Q: The target is a putative secreted protein from Oxalobacteraceae, or possibly one domain of it: MGWKKSLGAALLSMACVQAWATTLSVTPTPAVTTQGSTISVAVNLSDVIDLSTYQFSLSYDQRMLHFTGYTAGGFLSSGGAMTDEFYSFETPNSISFVTGIAFGGASVSGSGTLAYFTFDTVAAGYSGLTLSDVLLLNTNGGDIATTIGNSAVTVQVPTGDVPEPASWMLIGAGLVAAGALRRRRVSASAAMA

The starting minibinder is: SFSLMELVDKYVKTIKYLRDNGFLDDARKLVVEYGREMAKAMLKSPEEESIEAFRKMKEIILQ

Computed backbone of the complex, before any changes:
């Protein structure tokens, strides 16, 4: 009995050897933009089998990104079953508990988008886009193993906010001159700074 | 085992209370626990019951 279980486990491993790996990933569009623009963030699922229920949270930097809207991505409903999808609540840096279900024991397989999130870019910098609290269930209530693909967006300063080069040159020249005078008064060994 | 509507009543009202009073980490933990239990219960339930339970959950949360 135990030896047959070992052989059965090997056979199950062979039967489960498939050319795909399920990935849940985040894709900003665009990934690099200028402050004042809008971005769209897609949460994509690839190579899933028997997806019936999903749940996740999306984290971002609220100092740079202002959340403005959510739309279901369409993948869960693509099989024609009755579905419902929403997010439960927003915190300063997170859209929490984005969830969807296919009713009636229905599921979908393949690849597609679970959700779209829109943001206004309100400050320059670098914002991570991180998935957490990930739950994917099949029609048997079993967990679907999934690799997480986090991402980020870079928000750049608008060109109109940059001072004129001549003004910067005058400020820079003053700072260099002050620094040079200070260094001339310091001994040679201390000047290695 | 809890029925779908008992799960909604037991968990969702508490989640909303925690969220509305600023206990966001506690709300997050409870939503994670609830999400798993609700999904499993819906998979075992007739379609109409699952639809009504999900709708009721949304109604409570979105107040």
């Amino acid at each position: 009995m135990g030896w047959k279980k070992s052989l059965g486990a090997a056979l199950l491993s062979m039967a489960c050897v498939q050319a795909w790996a399920t990935t849940l990933s985040v894709t900003p569009t665009p990934a690099v933009t200028t402050q004042g623009s809008t971005i769209s963030v897609a949460v994509n699922l690839s190579d899933v089998i028997d997806l019936s229920t999903y749940q996740f949270s999306l984290s971002y930097d609220q100092r740079m990104l202002h959340f403005t809207g959510y739309t279901a991505g369409g993948f869960l409903s693509s099989g024609g079953a009755m579905t419902d999808e929403f997010y439960s609540f927003e915190t300063p840096n997170s859209i929490s508990f984005v969830t969807g279900i296919a009713f009636g024991g229905a599921s979908v397989s393949g690849s597609g988008t679970l959700a779209y999130f829109t943001f206004d870019t309100v400050a320059a910098g670098y914002s991570g886009l991180t998935l957490s609290d990930v739950l994917l269930l099949n029609t048997n209530g079993g967990d679907i193993a999934t690799t997480i693909g986090n991402s980020a967006v870079t928000v750049q300063v608008p060109t109109g906010d940059v001072p004129e080069p001549a003004s910067w040159m005058l400020i820079g020249a003053g700072l260099v001159a002050a620094g040079a005078l200070r260094r001339r008064r310091v001994s040679a060994s201390a000047a290695m700074a | 085992s809890f029925s779908l509507m008992e799960l909604v009543d037991k968990y969702v009202k508490t989640i909303k209370y925690l969220r509305d009073n600023g206990f966001l980490d506690d709300a997050r933990k409870l939503v994670v626990e609830y999400g798993r239990e609700m999904a499993k219960a819906m998979l075992k339930s007739p379609e109409e019951e699952s639809i009504e339970a999900f709708r009721k959950m949304k109604e409570i949360i979105l107040q």

A: Every structure and binding outcome discussed here comes from computation rather than experiment.

Q: What does the first candidate, K58M in the binder's third helix, do?

A: It is predicted to weaken binding sharply. K58 lies against the target's D84 and F86 and forms a salt bridge with D84. Methionine keeps a long side chain but drops the charge, and no reliable bound arrangement emerges, suggesting that the charge pairing matters.

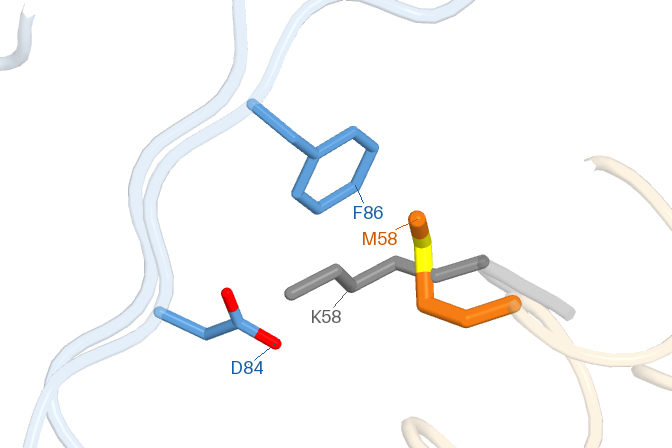
K58M is shown near target D84 and F86, with the old side chain gray, the new one orange and target residues blue. Dashes in these pictures mark polar contacts in a single prediction; a bond that most other predictions lack is treated as absent in the text.

Q: And F23M, in the loop after the first helix?

A: The modelled interface improves, making this the current lead. Neither phenylalanine nor methionine holds a consistent contact with the target here, so the contacts leave the gain unexplained.

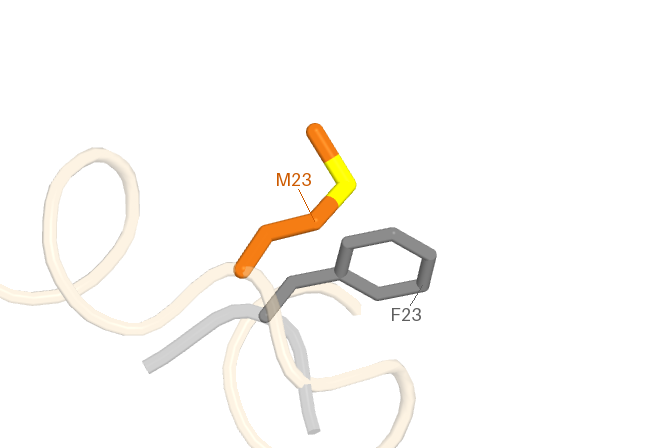
F23M is shown with no target residue near enough to draw.

Q: How does R28N/R36M fare in the second helix?

A: It is expected to reduce affinity greatly. Both salt bridges go: R28's to target D133 and R36's to target D143. N28 lies on target F89 instead of F97, while M36 still meets target L135. Elsewhere, binder R19, F54 and M57 lose contacts, though V32 and G35 gain some. Lost charge pairing is a plausible cause, but neither change can be singled out.

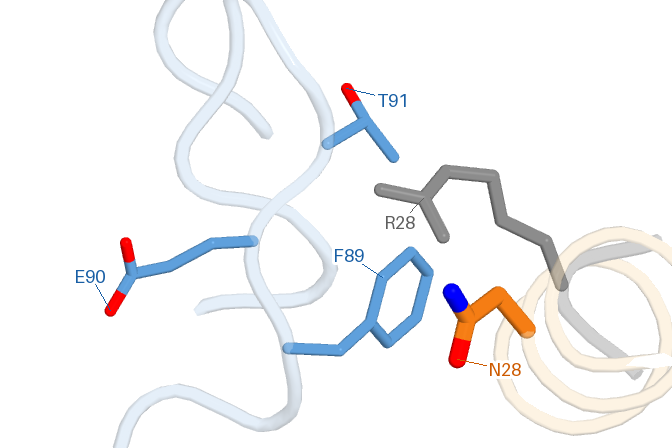
R28N is shown near target F89, E90 and T91, with the old binder overlaid on the new pose.

Q: What about L43M, further along that helix?

A: This candidate is predicted to bind much worse. L43 rests on the target's L137, whereas methionine reaches the polar loop residues T139 and N140. Giving up a hydrophobic partner may cost more than is gained by a new contact between binder L62 and target S88.

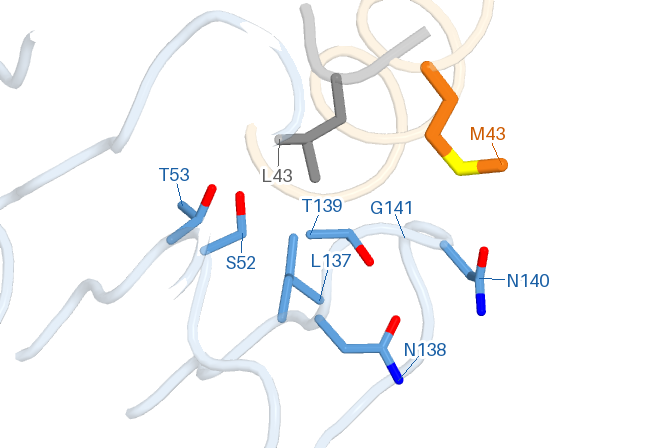
L43M is shown near target L137, T139 and N140.

Q: Does R19K, in the first helix, make a difference?

A: Predicted binding is essentially unchanged, so the current lead stays. Lysine loses arginine's contact with target F89, while binder R28 picks up target S96 and the binder's G35 backbone hydrogen-bonds to target Q55. The F89 contact may be dispensable, or offset by these gains.

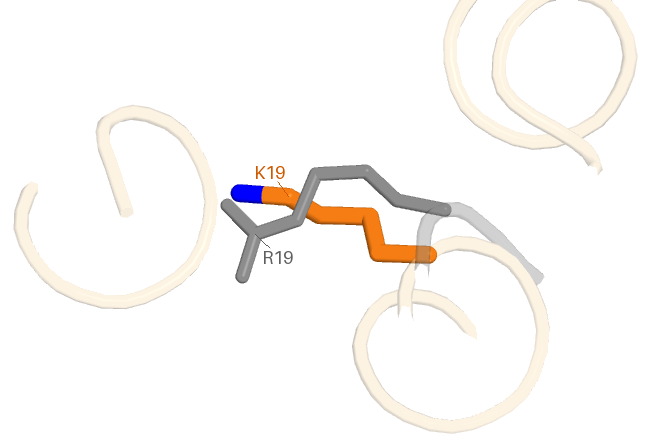
R19K is shown with the old binder overlaid on the new pose and no target residue within drawing range.

Q: What happens with I51L in the third helix?

A: The modelled interface deteriorates badly. Both side chains sit against the target's M82 and F103, so the contacts do not account for it. The two isomers branch at different carbons, and leucine's shape may fit less well.

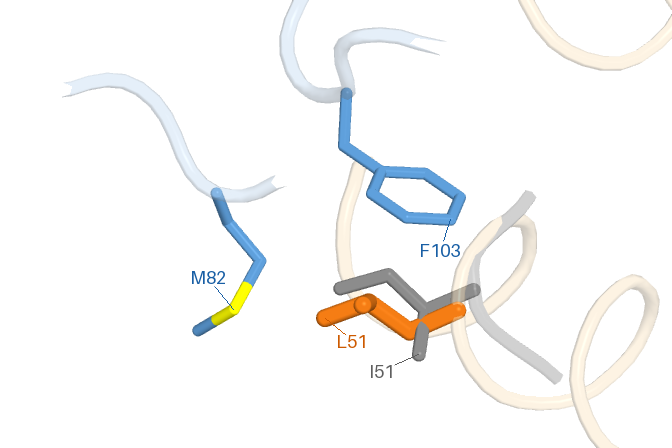
I51L is shown beside target M82 and F103.

Q: Back in the second helix, what does L43F do?

A: It is expected to reduce affinity substantially. Like methionine, phenylalanine leaves target L137 for T139 and N140, and binder I61 also loses target S88. Both replacements extend further than leucine, which hints that this spot suits a compact side chain.

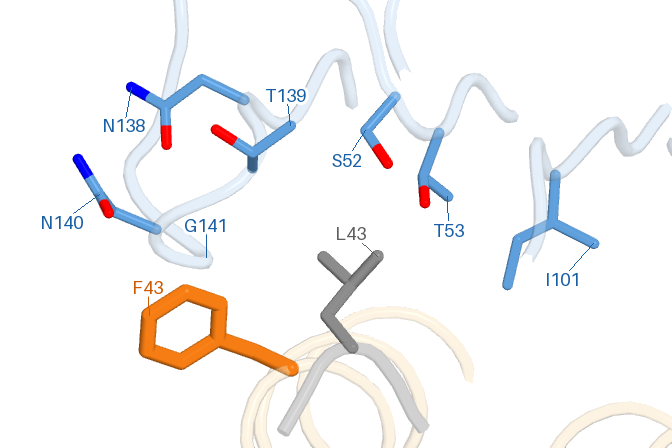
L43F is shown near target I101, T139 and N140.

Q: And K58L/I61T, both in the third helix?

A: The pair is predicted to weaken binding severely, and the binder's placement becomes uncertain. Leucine cannot make K58's salt bridge to target D84, while threonine is smaller and more polar than I61, which covers target F86 and S88. The result echoes K58M, leaving threonine's own effect unknown.

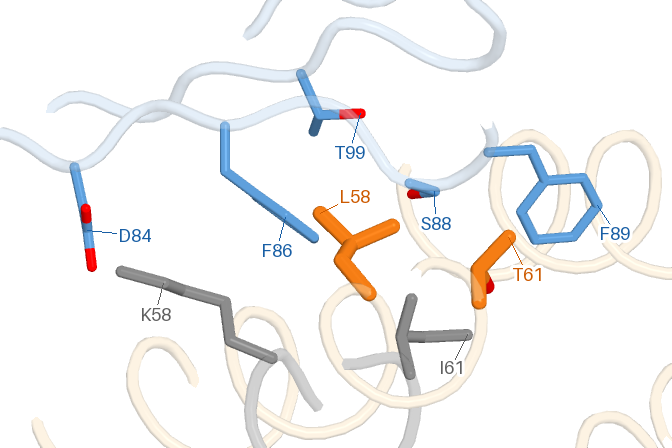
K58L/I61T is overlaid on the earlier pose, near target D84, F86 and S88.

Q: What about I15V/R28V, spanning the first two helices?

A: This candidate is predicted to bind better and becomes the current lead. V15 meets target F89, where I15 had no consistent partner. V28 trades arginine's contact with target F97 and salt bridge to D133 for contacts with F89 and S96. The binder's G35 backbone also hydrogen-bonds to target Q55, and binder L43 reaches target I101. Nonpolar packing around F89 may outweigh the lost salt bridge, though the credit cannot be divided between the changes.

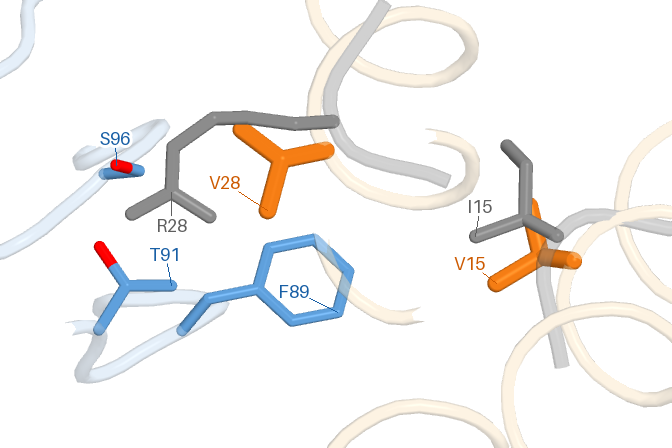
I15V/R28V is shown near target F89, T91 and S96, with the old binder overlaid on the new pose.

Q: How does I51M compare in the third helix?

A: Expected affinity stays about level, and the current lead keeps isoleucine. Methionine touches the same target residues, M82 and F103. Its flexible chain may adapt where leucine's fork could not, although the lead has changed since that comparison.

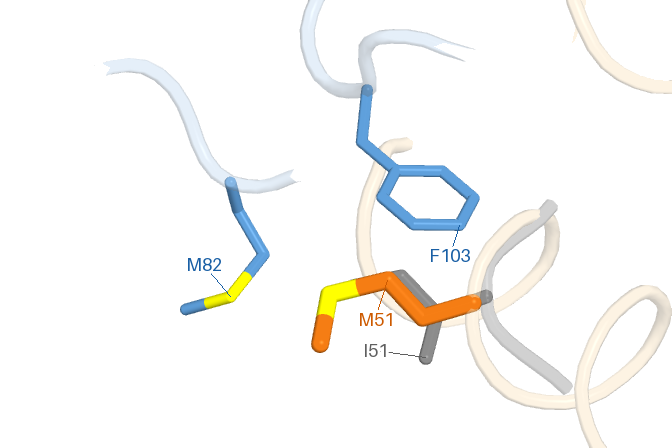
I51M is shown beside target M82 and F103.

Q: What does G35P/I51T do, across the second and third helices?

A: The modelled interface deteriorates drastically, with no dependable binding pose. G35's backbone hydrogen-bonds to target Q55, and proline, which lacks an amide hydrogen, tends to disrupt helices. Threonine puts a hydroxyl where I51 meets the target's hydrophobic M82 and F103. Either change could be responsible.

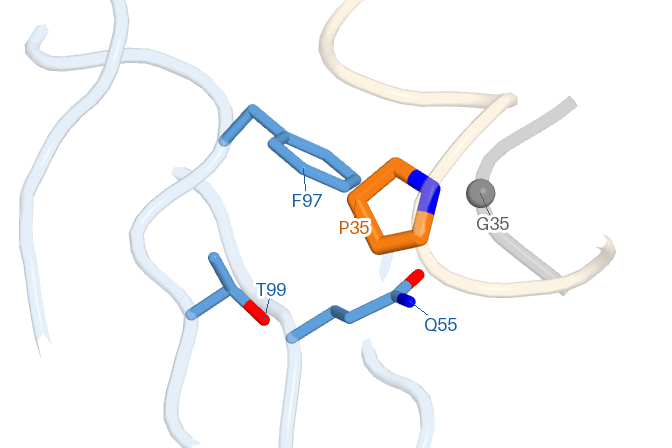
G35P is overlaid on the earlier pose, near target Q55, F97 and T99.

Q: And S50D, in the third helix?

A: It is predicted to bind far worse, again without a trustworthy pose. The small, neutral S50 sits against target F103. Aspartate would press a negative charge against that nonpolar ring, probably at the cost of shedding water.

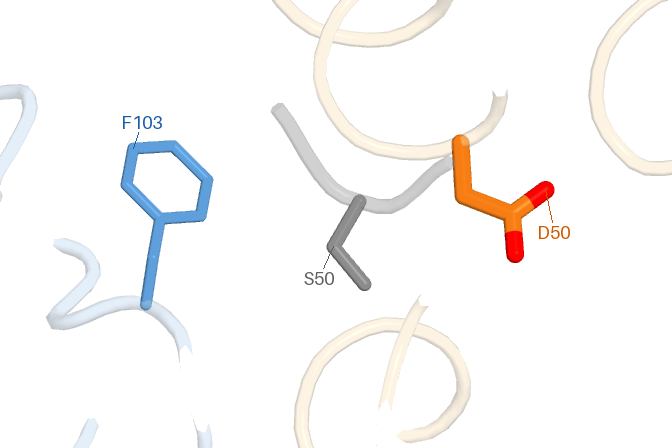
S50D is shown beside target F103.

Q: What does V28K do in the second helix?

A: It is expected to enhance affinity, and becomes the current lead. Position 28 leaves target F89 and S96 and regains a salt bridge to D133. The pose shifts: binder Y11 hydrogen-bonds to target Q55, and binder V15 and L18 settle on target F97. Meanwhile, binder G35 loses its bond to Q55, and binder L43 loses target I101 and L137. The gain may reflect both the charge pairing and the first helix's closer involvement.

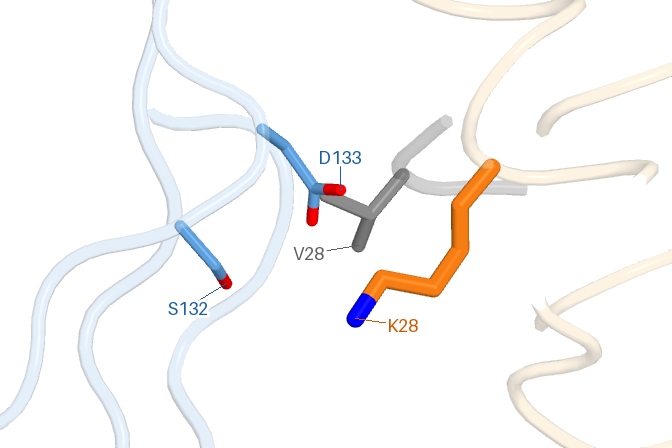
V28K is shown near target S132 and D133, with the old binder overlaid on the new pose.

Q: How does V15I/G35I fare, in the first two helices?

A: It is predicted to weaken binding considerably. V15 touches target F89 and F97, but I15 holds neither. G35 only grazes target L135, whereas I35 lies against target T99. Binder Y11, L18 and V32 lose contacts, although K28, M42 and L62 gain others. Added bulk may pry the first helix away from the target, but either change could be the cause.

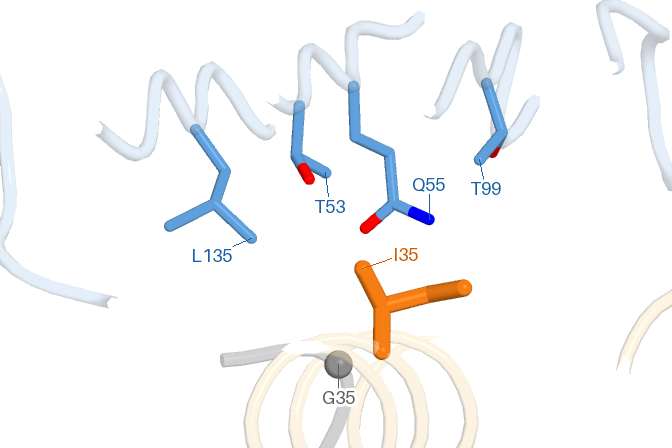
G35I is shown near target T53, Q55, T99 and L135.

Q: And V32I, in the second helix?

A: Predicted binding hardly moves, so the current lead stands. Both residues contact target D133 and L135. Binder K28 loses its packing against D133, but the extra carbon appears to be tolerated.

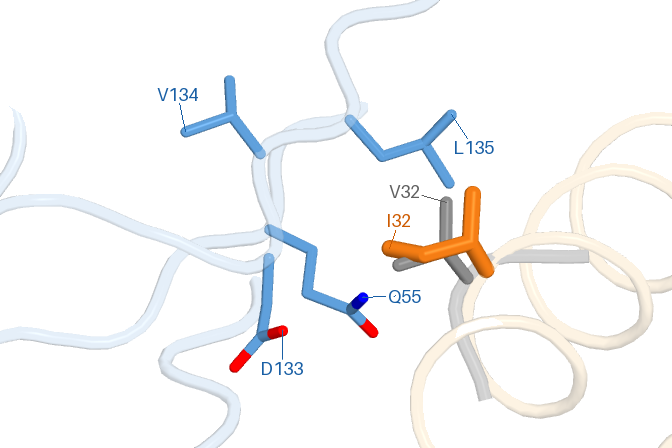
V32I is shown near target D133 and L135.

Q: Which design is best overall?

A: The one carrying I15V/F23M/R28K, which is predicted to bind far better than the start, with a confidently modelled interface: SFSLMELVDKYVKTVKYLRDNGMLDDAKKLVVEYGREMAKAMLKSPEEESIEAFRKMKEIILQ

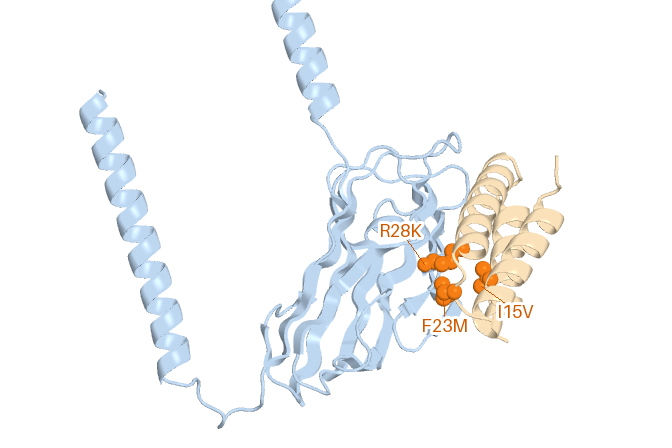
The final complex is shown with the target pale blue, the binder pale orange and side chains that differ from the start as orange spheres.

Q: What does this target want from a binder?

A: The predictions favor hydrophobic coverage of its exposed aromatic rings, supported by salt bridges. Binder V15, L18, M23 and V31 gather on target F97, with V15 and M23 also meeting F89. Binder F54, M57 and I61 cover target F86, while S50, I51 and F54 meet F103. Many of these residues are never varied, so their roles rest on the modelled contacts.

Positive side chains suit the target's aspartates: binder K58 pairs with D84, K28 with D133 and R36 with D143. The evidence is clearest at 58 and 28, although a design with valine at 28 also fares well.

Shape matters too. On the binder, the predictions favor leucine at 43, isoleucine or methionine at 51, valine or isoleucine at 32, and a small neutral residue at 50. They argue against removing the charge at 58, or placing methionine or phenylalanine at 43, leucine at 51 or aspartate at 50. Glycine is the cautious choice at 35, though proline and isoleucine there are seen only alongside other changes.